Student: The target is an ArsR/SmtB family metalloregulator, a transcription factor from Cyanobacteriota: MPVASHILIAGGFHALSDPIRISVIELLRQRELCVCDLCNALEISQSKLSFHLKTLKEANLVTARQEGRWIYYSLNICQFQALEQYLAEFHLNSLPLFPRSFCE

The starting design is a 92-residue minibinder: MSPYDIIDEFDRMMIEAGVSRRDREILIRFLRRFLARMARSPNLDSNYQHFFWRITQAGFDDSLVPPFERLERLLRRIFRPDPNFFRSRRPQ

The predicted pose of the binder on its target:
């Protein structure tokens, strides 16, 4: 596994190791949300939430979409699949028997 | 409170937080653009969200949370017609 992939995998787990960021991810499982929606649900400042969202975005766990001045966040399922696949490989005792999923 | 008063207060908050002169100059430029937008279109929720989105894209880190939380509180007091204004707005 190249060093760049190790950085992205490590970044993913680092981003998941915070209760506020877990709460963000849980809220986004239901639908795409803007920063104001997340702030209201978590009762934290926009300033603090925005840095949590930056951490999640740098780890590729979320994507952002701009609509006018509103910024909407949604989960990046491909990155969650990559982290799941990484962990699953530690349980494999033989070569994979099925094709792996591909994200575009 | 004037736009100049808001800028001076934020600069003081950043100095107290140890923000470098270079970073303060950049962040004040962002704040000036935000205040200009408020004068044209006074929607605090969307204007502040966009303002902070640009700051996070510029590569600043979370050491800025304390001065920005102070700024956010100041702006809420200045532009506070309704205590729930920030929490009730959603785009369609």
């Amino acid at each position: 596994m190249p060093v760049a992939s190790h950085i992205l995998i490590a970044g993913g787990f680092h981003a998941l190791s915070d209760p506020i960021r877990i709460s963000v991810i849980e809220l986004l499982r239901q639908r795409e949300l803007c920063v104001c929606d997340l702030c209201n649900a978590l009762e934290i400042s926009q300033s603090k939430l925005s840095f949590h969202l930056k951490t999640l975005k740098e780890a590729n766990l979320v994507t952002a979409r701009q609509e006018g001045r509103w910024i909407y966040y949604s989960l990046n399922i491909c990155q969650f699949q990559a982290l799941e696949q990484y962990l699953a490989e530690f349980h494999l005792n033989s070569l994979p028997l099925f094709p792996r999923s591909f994200c575009e | 409170m004037s736009p100049y008063d808001i800028i001076d207060e934020f600069d003081r908050m950043m100095i107290e937080a140890g923000v470098s002169r270079r970073d303060r100059e950049i962040l004040i430029r962002f704040l000036r653009r935000f205040l200009a937008r408020m004068a044209r279109s006074p929607n605090l929720d969307s204007n502040y969200q966009h303002f902070f989105w640009r700051i996070t894209q510029a590569g600043f880190d979370d050491s800025l949370v304390p001065p920005f939380e102070r700024l956010e509180r100041l702006l809420r007091r200045i532009f506070r017609p309704d205590p729930n204004f920030f929490r009730s707005r959603r785009p369609q």

What does the site look like?

Tutor: It has a helical side, including target S47, F51 and K54, and a strand side, including target W70 and I71, with R69 in the adjoining loop. Binder helix 3 spans both, while helix 4 lies along target S45 to F51. The structures and outcomes here are all predictions, with no measurements behind them. Each step is compared with the parent, the best design so far.

Student: Could W53S+D62M+E72T cost the binder some of its grip?

Tutor: Yes, the predicted grip loosens greatly. In the parent, binder W53 rests against target A64, I71 and Y73, and binder D62 against target F51. Binder E72 hydrogen-bonds to the target backbone at Q46 and S47. The variant cannot be placed reliably. Losing a large ring and a hydrogen-bonding carboxylate could each hurt, but no single swap can be blamed.

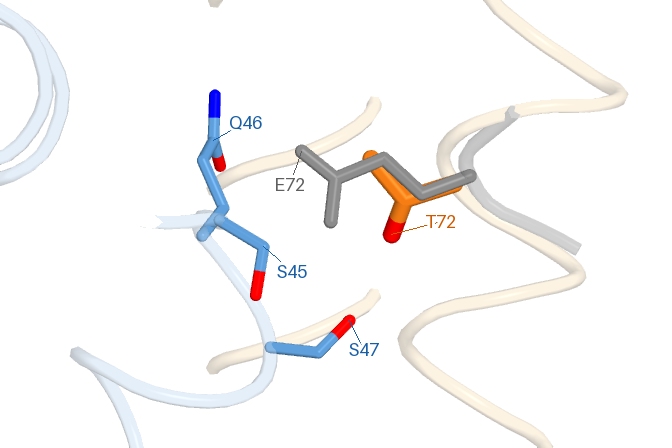
E72T near target S45, Q46 and S47, overlaid on the parent's pose, with the old side chain gray, the new one orange and target residues blue. Here and below, any dashes link polar atoms that lie close in one sampled model; the text follows the consensus of the predictions, so the two can differ.

Student: Is the P91Q variant a tighter or a looser binder than the parent?

Tutor: Neither; predicted affinity is about the same, so the parent stays. Neither proline nor glutamine at this binder loop position keeps in contact with the target.

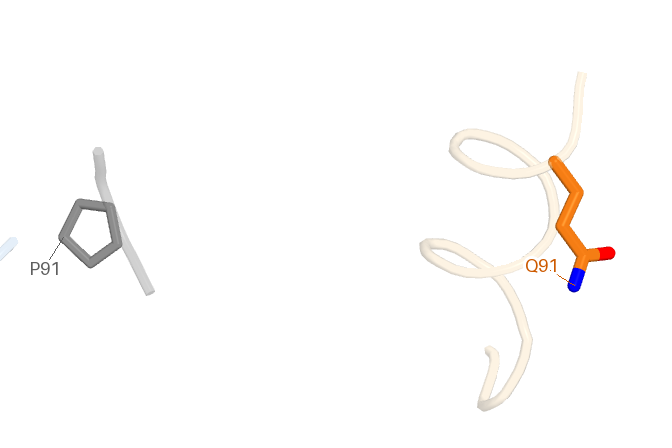
P91Q, with the parent overlaid on the variant's pose and no target residue near enough to draw.

Student: Would you call R87Y beneficial, detrimental or neutral?

Tutor: Neutral in the predictions, and it is not kept. The binder's loop arginine has no lasting partner, whereas tyrosine lies against target C39 and N40. Meanwhile binder Y48 and E72 each lose a hydrogen bond to target S47, which may offset the new packing.

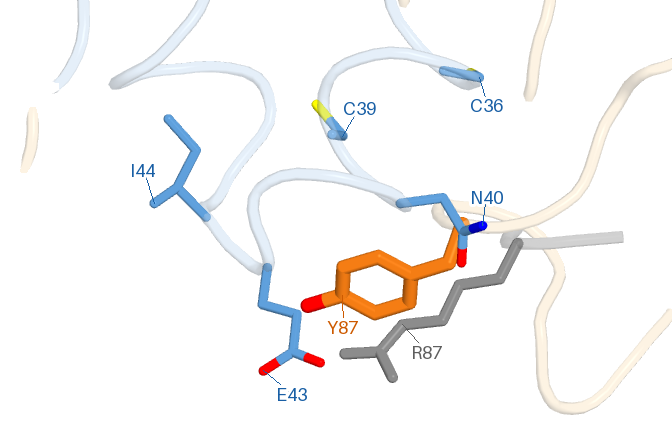
R87Y with target C36, C39, N40, E43 and I44.

Student: What does R89M do to binding?

Tutor: It leaves predicted binding essentially unchanged, and the parent stands. This binder loop residue grazes target C36 as arginine and target D37 as methionine, so little seems to be at stake.

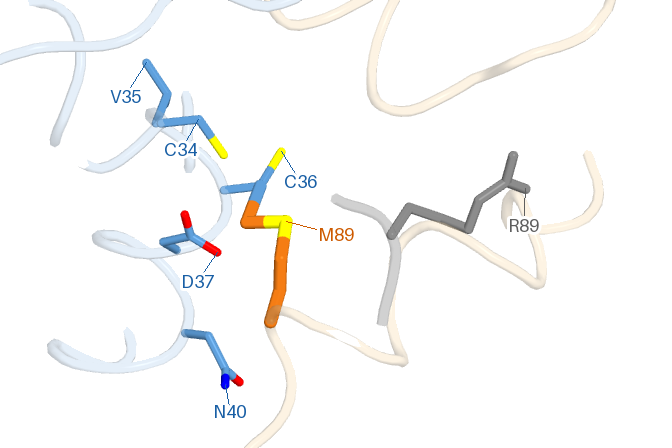
R89M near target C36 and D37, with the parent overlaid on the variant's pose.

Student: Could R37H+D62L+F86L weaken the grip?

Tutor: No, the modelled grip stays much as before. Binder R37, in helix 2, sits against target R69, positive beside positive; histidine keeps that contact and adds a hydrogen bond. Binder position 62 meets target F51 as either aspartate or leucine, and F86L removes a faint loop contact with target N40. None is carried forward.

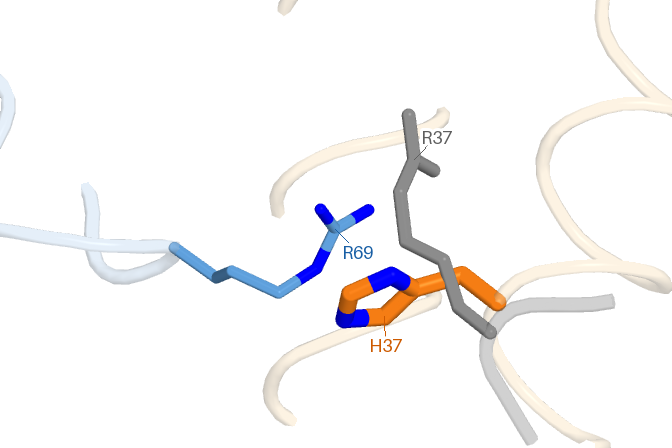
R37H beside target R69.

Student: Does Q49L make a tighter or a looser binder?

Tutor: Far looser, by prediction. Binder Q49, in helix 3, nestles among target V35, W70 and I71 and hydrogen-bonds to the I71 backbone. With leucine, no dependable pose emerges. The surroundings look hydrophobic, but the target backbone probably needs a polar partner, which leucine cannot supply.

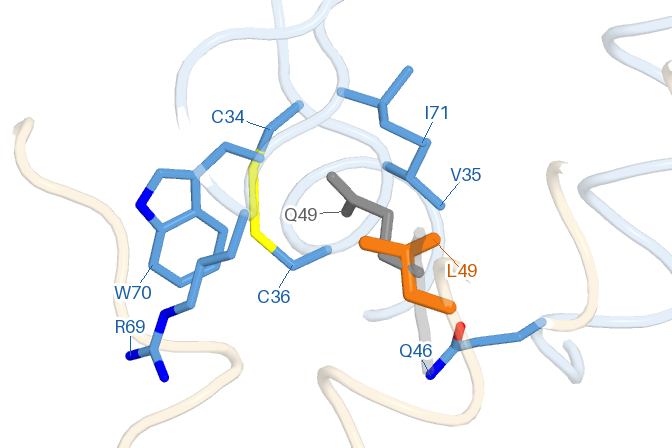
Q49L among target V35, Q46, W70 and I71.

Student: Which label suits R37E+F68L: beneficial, detrimental or neutral?

Tutor: Beneficial in the predictions, and this becomes the parent. Binder E37 has no steady contact, but the like-charge pairing with target R69 is gone. In helix 4, binder F68 only brushes target S47, whereas L68 makes a backbone hydrogen bond to it and leans on target F51. Binder F52 shifts from target F51 to Q46, and binder Y48 loses its bond to target S47. Either swap may help, though removing the positive charge brought no gain in the step containing R37H.

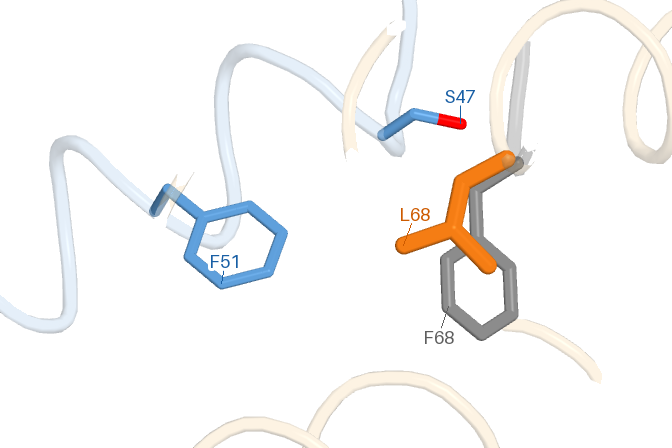
F68L with target S47 and F51.

Student: Explain what N43S+I55L+E69R does to binding.

Tutor: It severely impairs predicted binding, leaving no trustworthy pose. In the parent, binder N43 and I55 only skim target R69 and F51 respectively, while binder E69, in helix 4, hydrogen-bonds to target S45. Reversing that charge near target K48 is a plausible cause, though it is not isolated.

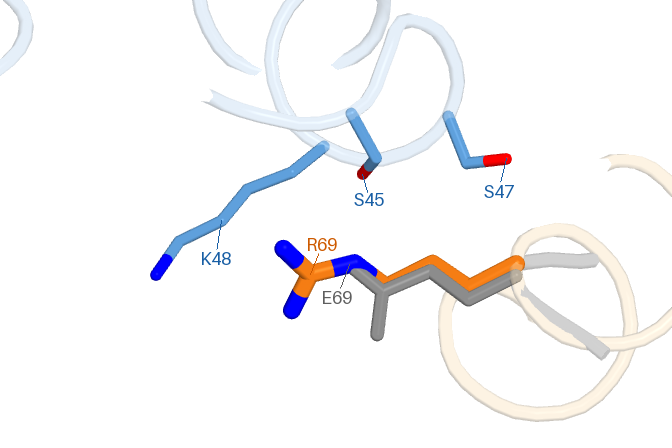
E69R near target S45, S47 and K48, overlaid on the parent's pose.

Student: Could V65Q+E69R cost some grip?

Tutor: Yes, the computed grip loosens sharply, and the variant has no reliable placement. Binder V65 gives target F51 a nonpolar neighbor, which glutamine makes polar. E69R is shared with the previous step, which strengthens the suspicion against it without clearing V65Q.

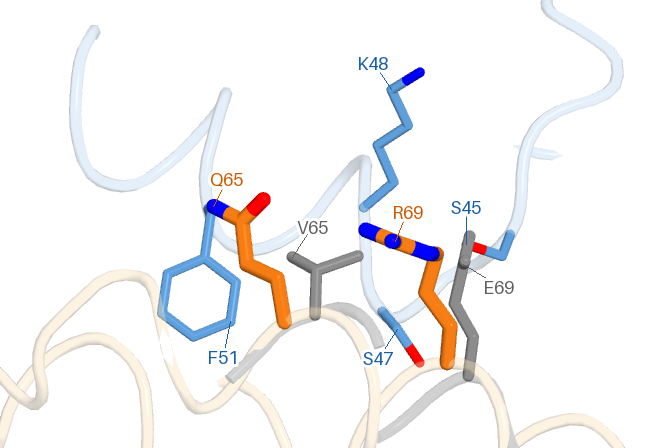
V65Q+E69R near target S45, K48 and F51, overlaid on the parent's pose.

Student: Is S41D tighter or looser than the parent?

Tutor: Neither; its expected affinity roughly matches, so the parent stays. Binder S41, in a loop, hydrogen-bonds to target R69. Aspartate hardly reaches that arginine despite its opposite charge, although binder H50 now settles against it.

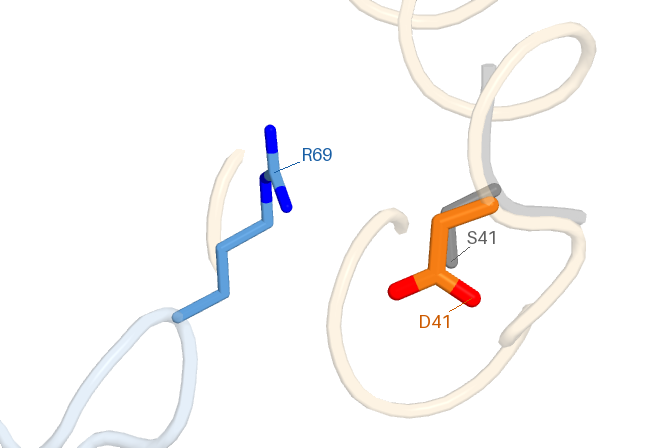
S41D beside target R69.

Student: Is L68R+E72K beneficial, detrimental or neutral?

Tutor: Strongly detrimental, as predicted here, with no credible pose. The swaps replace the binder leucine against target F51 and the glutamate bonded to target Q46 and S47. Backbone NH groups near the start of a helix suit a carboxylate, so lysine is probably a poor match, but the arginine may hurt too.

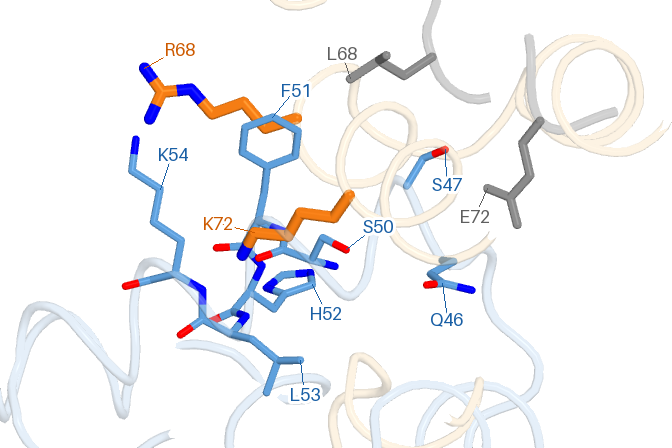
L68R+E72K near target Q46, S47 and F51, overlaid on the parent's pose.

Student: How does S46V+V65A affect binding?

Tutor: Predicted binding hardly changes, and the pair is not kept. At binder position 46, valine still lies against target R69 and W70 but lacks serine's hydrogen bond to R69. Binder A65 scarcely reaches target F51. Binder F60 also loses its backbone bond to target K54, and binder E69 its packing against target S45, so these contacts appear dispensable.

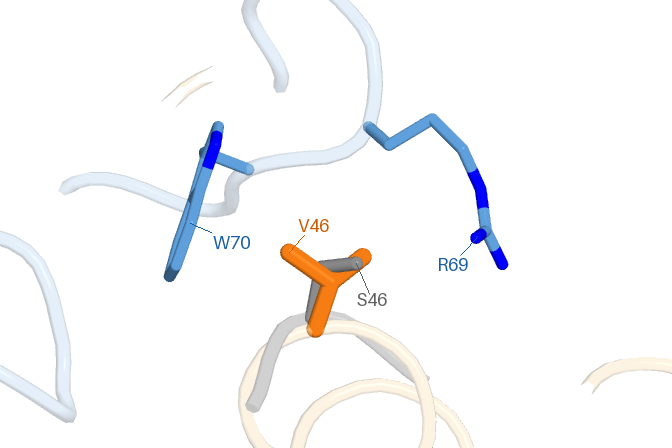
S46V with target R69 and W70.

Student: Could F52L loosen the binder's hold?

Tutor: No, the predicted hold tightens greatly, making this the parent. In helix 3, leucine meets the same target residues as phenylalanine: Q46, S47 and S50. Binder D45 gains a backbone hydrogen bond to target Q46 and binder Y48 regains its bond to target S47, while binder F60 loses its bond to target K54. The smaller side chain may let the helix seat better.

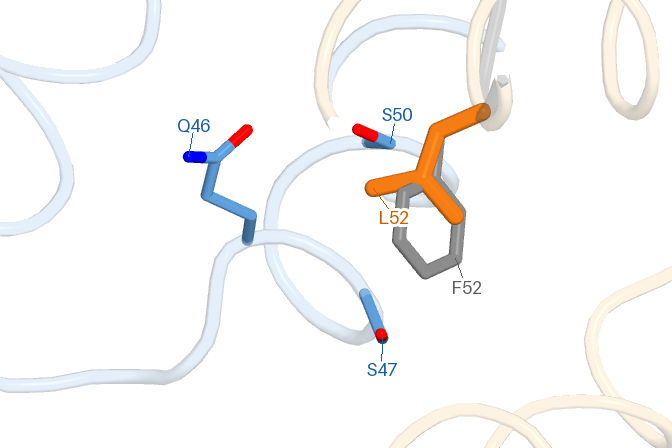
F52L against target Q46, S47 and S50.

Student: Is S41D+N47A+Q57E tighter or looser than that parent?

Tutor: Tighter in the predictions, and all three swaps carry forward. Binder Q57, in helix 3, only brushes target K57, whereas glutamate forms a salt bridge with it. N47A gives up a hydrogen bond to target R69, but binder D41 now lies against that arginine and makes a backbone bond to it. Binder E37, N43 and S46 gain bonds to it too. S41D alone was neutral in an earlier parent, so the gain may come from the other swaps or the combination.

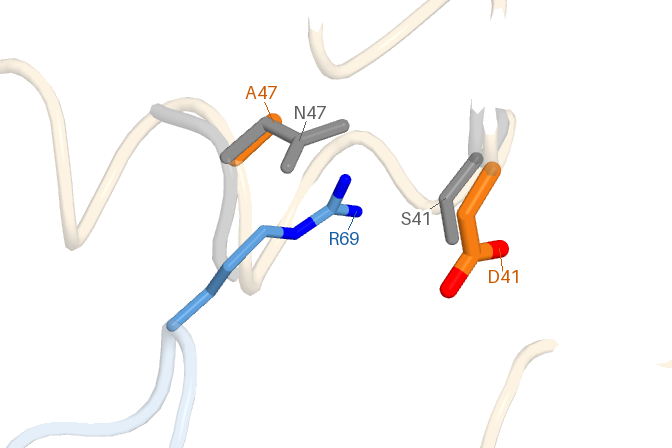
S41D+N47A around target R69.

Student: How would you label D45M+Q49M?

Tutor: Highly detrimental to predicted binding, with no dependable pose. Binder D45 rests on target C36 and W70, and binder Q49 bonds to the target I71 backbone. Methionine, like leucine, lacks glutamine's amide, so this fits the Q49L result, although D45M may contribute.

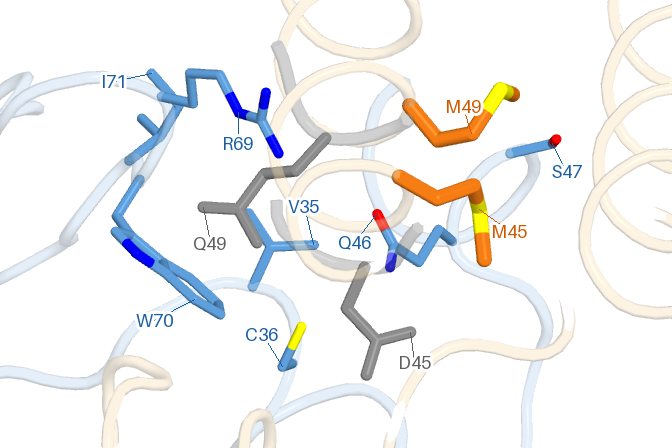
D45M+Q49M near target V35, C36, W70 and I71, overlaid on the parent's pose.

Student: What does F60G+L64K do to binding?

Tutor: It greatly impairs modelled binding, and the variant's placement is uncertain. Binder F60 only grazes target F51 and K54, and binder L64 only target F51, so the contacts do not explain it. These hydrophobic residues may support the binder's own turn from helix 3 into helix 4.

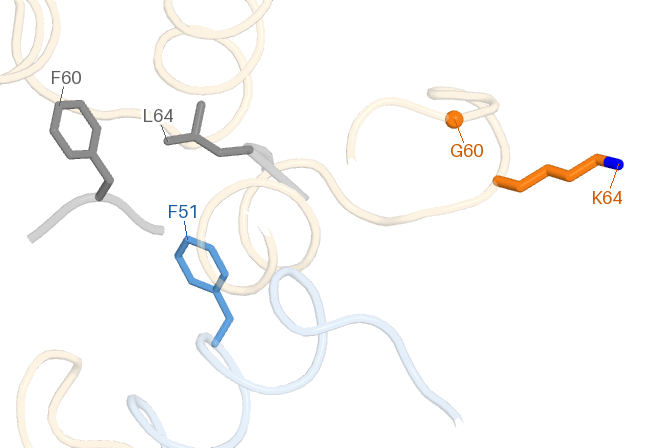
F60G+L64K near target F51, overlaid on the parent's pose.

Student: Could E69D cost any grip?

Tutor: No, the predicted grip is about the same, and the parent stays. The shorter acid keeps the hydrogen bond to target S45, trading its packing there for a salt bridge with target K48. Either acid seems to serve.

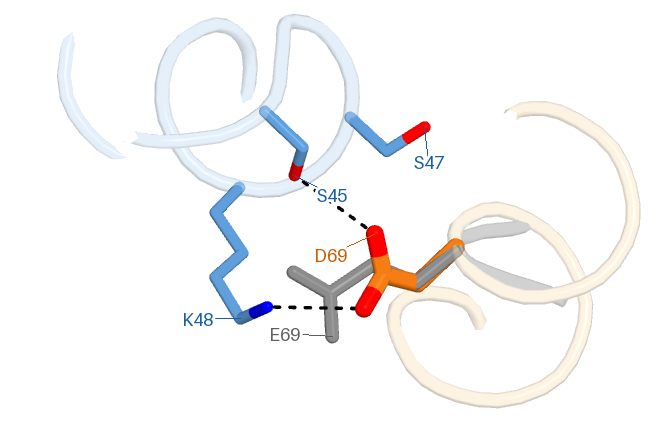
E69D with target S45, S47 and K48.

Student: Which design comes out best overall?

Tutor: The one carrying R37E+S41D+N47A+F52L+Q57E+F68L, which has a confidently modelled interface and is predicted to bind far better than the start: MSPYDIIDEFDRMMIEAGVSRRDREILIRFLRRFLAEMARDPNLDSAYQHFLWRITEAGFDDSLVPPLERLERLLRRIFRPDPNFFRSRRPQ

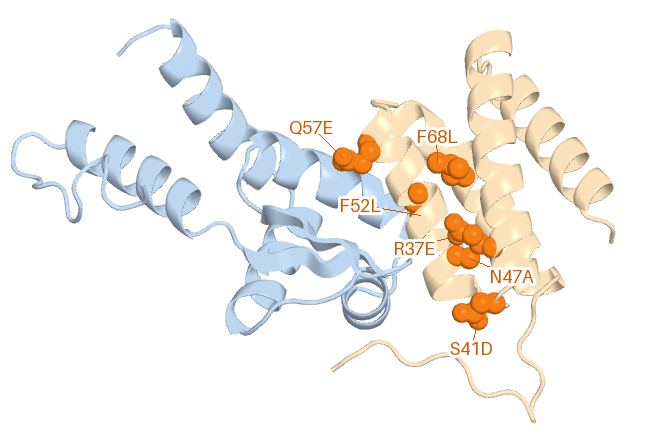
The whole final complex, with the target pale blue, the binder pale orange and side chains that differ from the start as orange spheres.

Student: So what does this target want from a binder?

Tutor: The predictions favor an interface carried by binder helices 3 and 4. Single swaps give the clearest lessons: glutamine at binder 49 for the target I71 backbone, and leucine over phenylalanine at binder 52, against target Q46, S47 and S50.

Combined swaps suggest, less firmly, keeping binder W53 on the target's strands, binder L68 on target F51 and binder E72 at the target Q46 and S47 backbone. The favored design also offers acids to the target's basic residues: binder E57 for target K57, and binder E37 and D41 around target R69. Binder 69 can be either acid, beside target S45 and K48.

The predictions argue against a nonpolar residue at binder 49, and against combinations that put positive charges at binder 64, 68, 69 or 72 or strip the rings from binder W53 or F60. Swaps in the binder's tail make little predicted difference.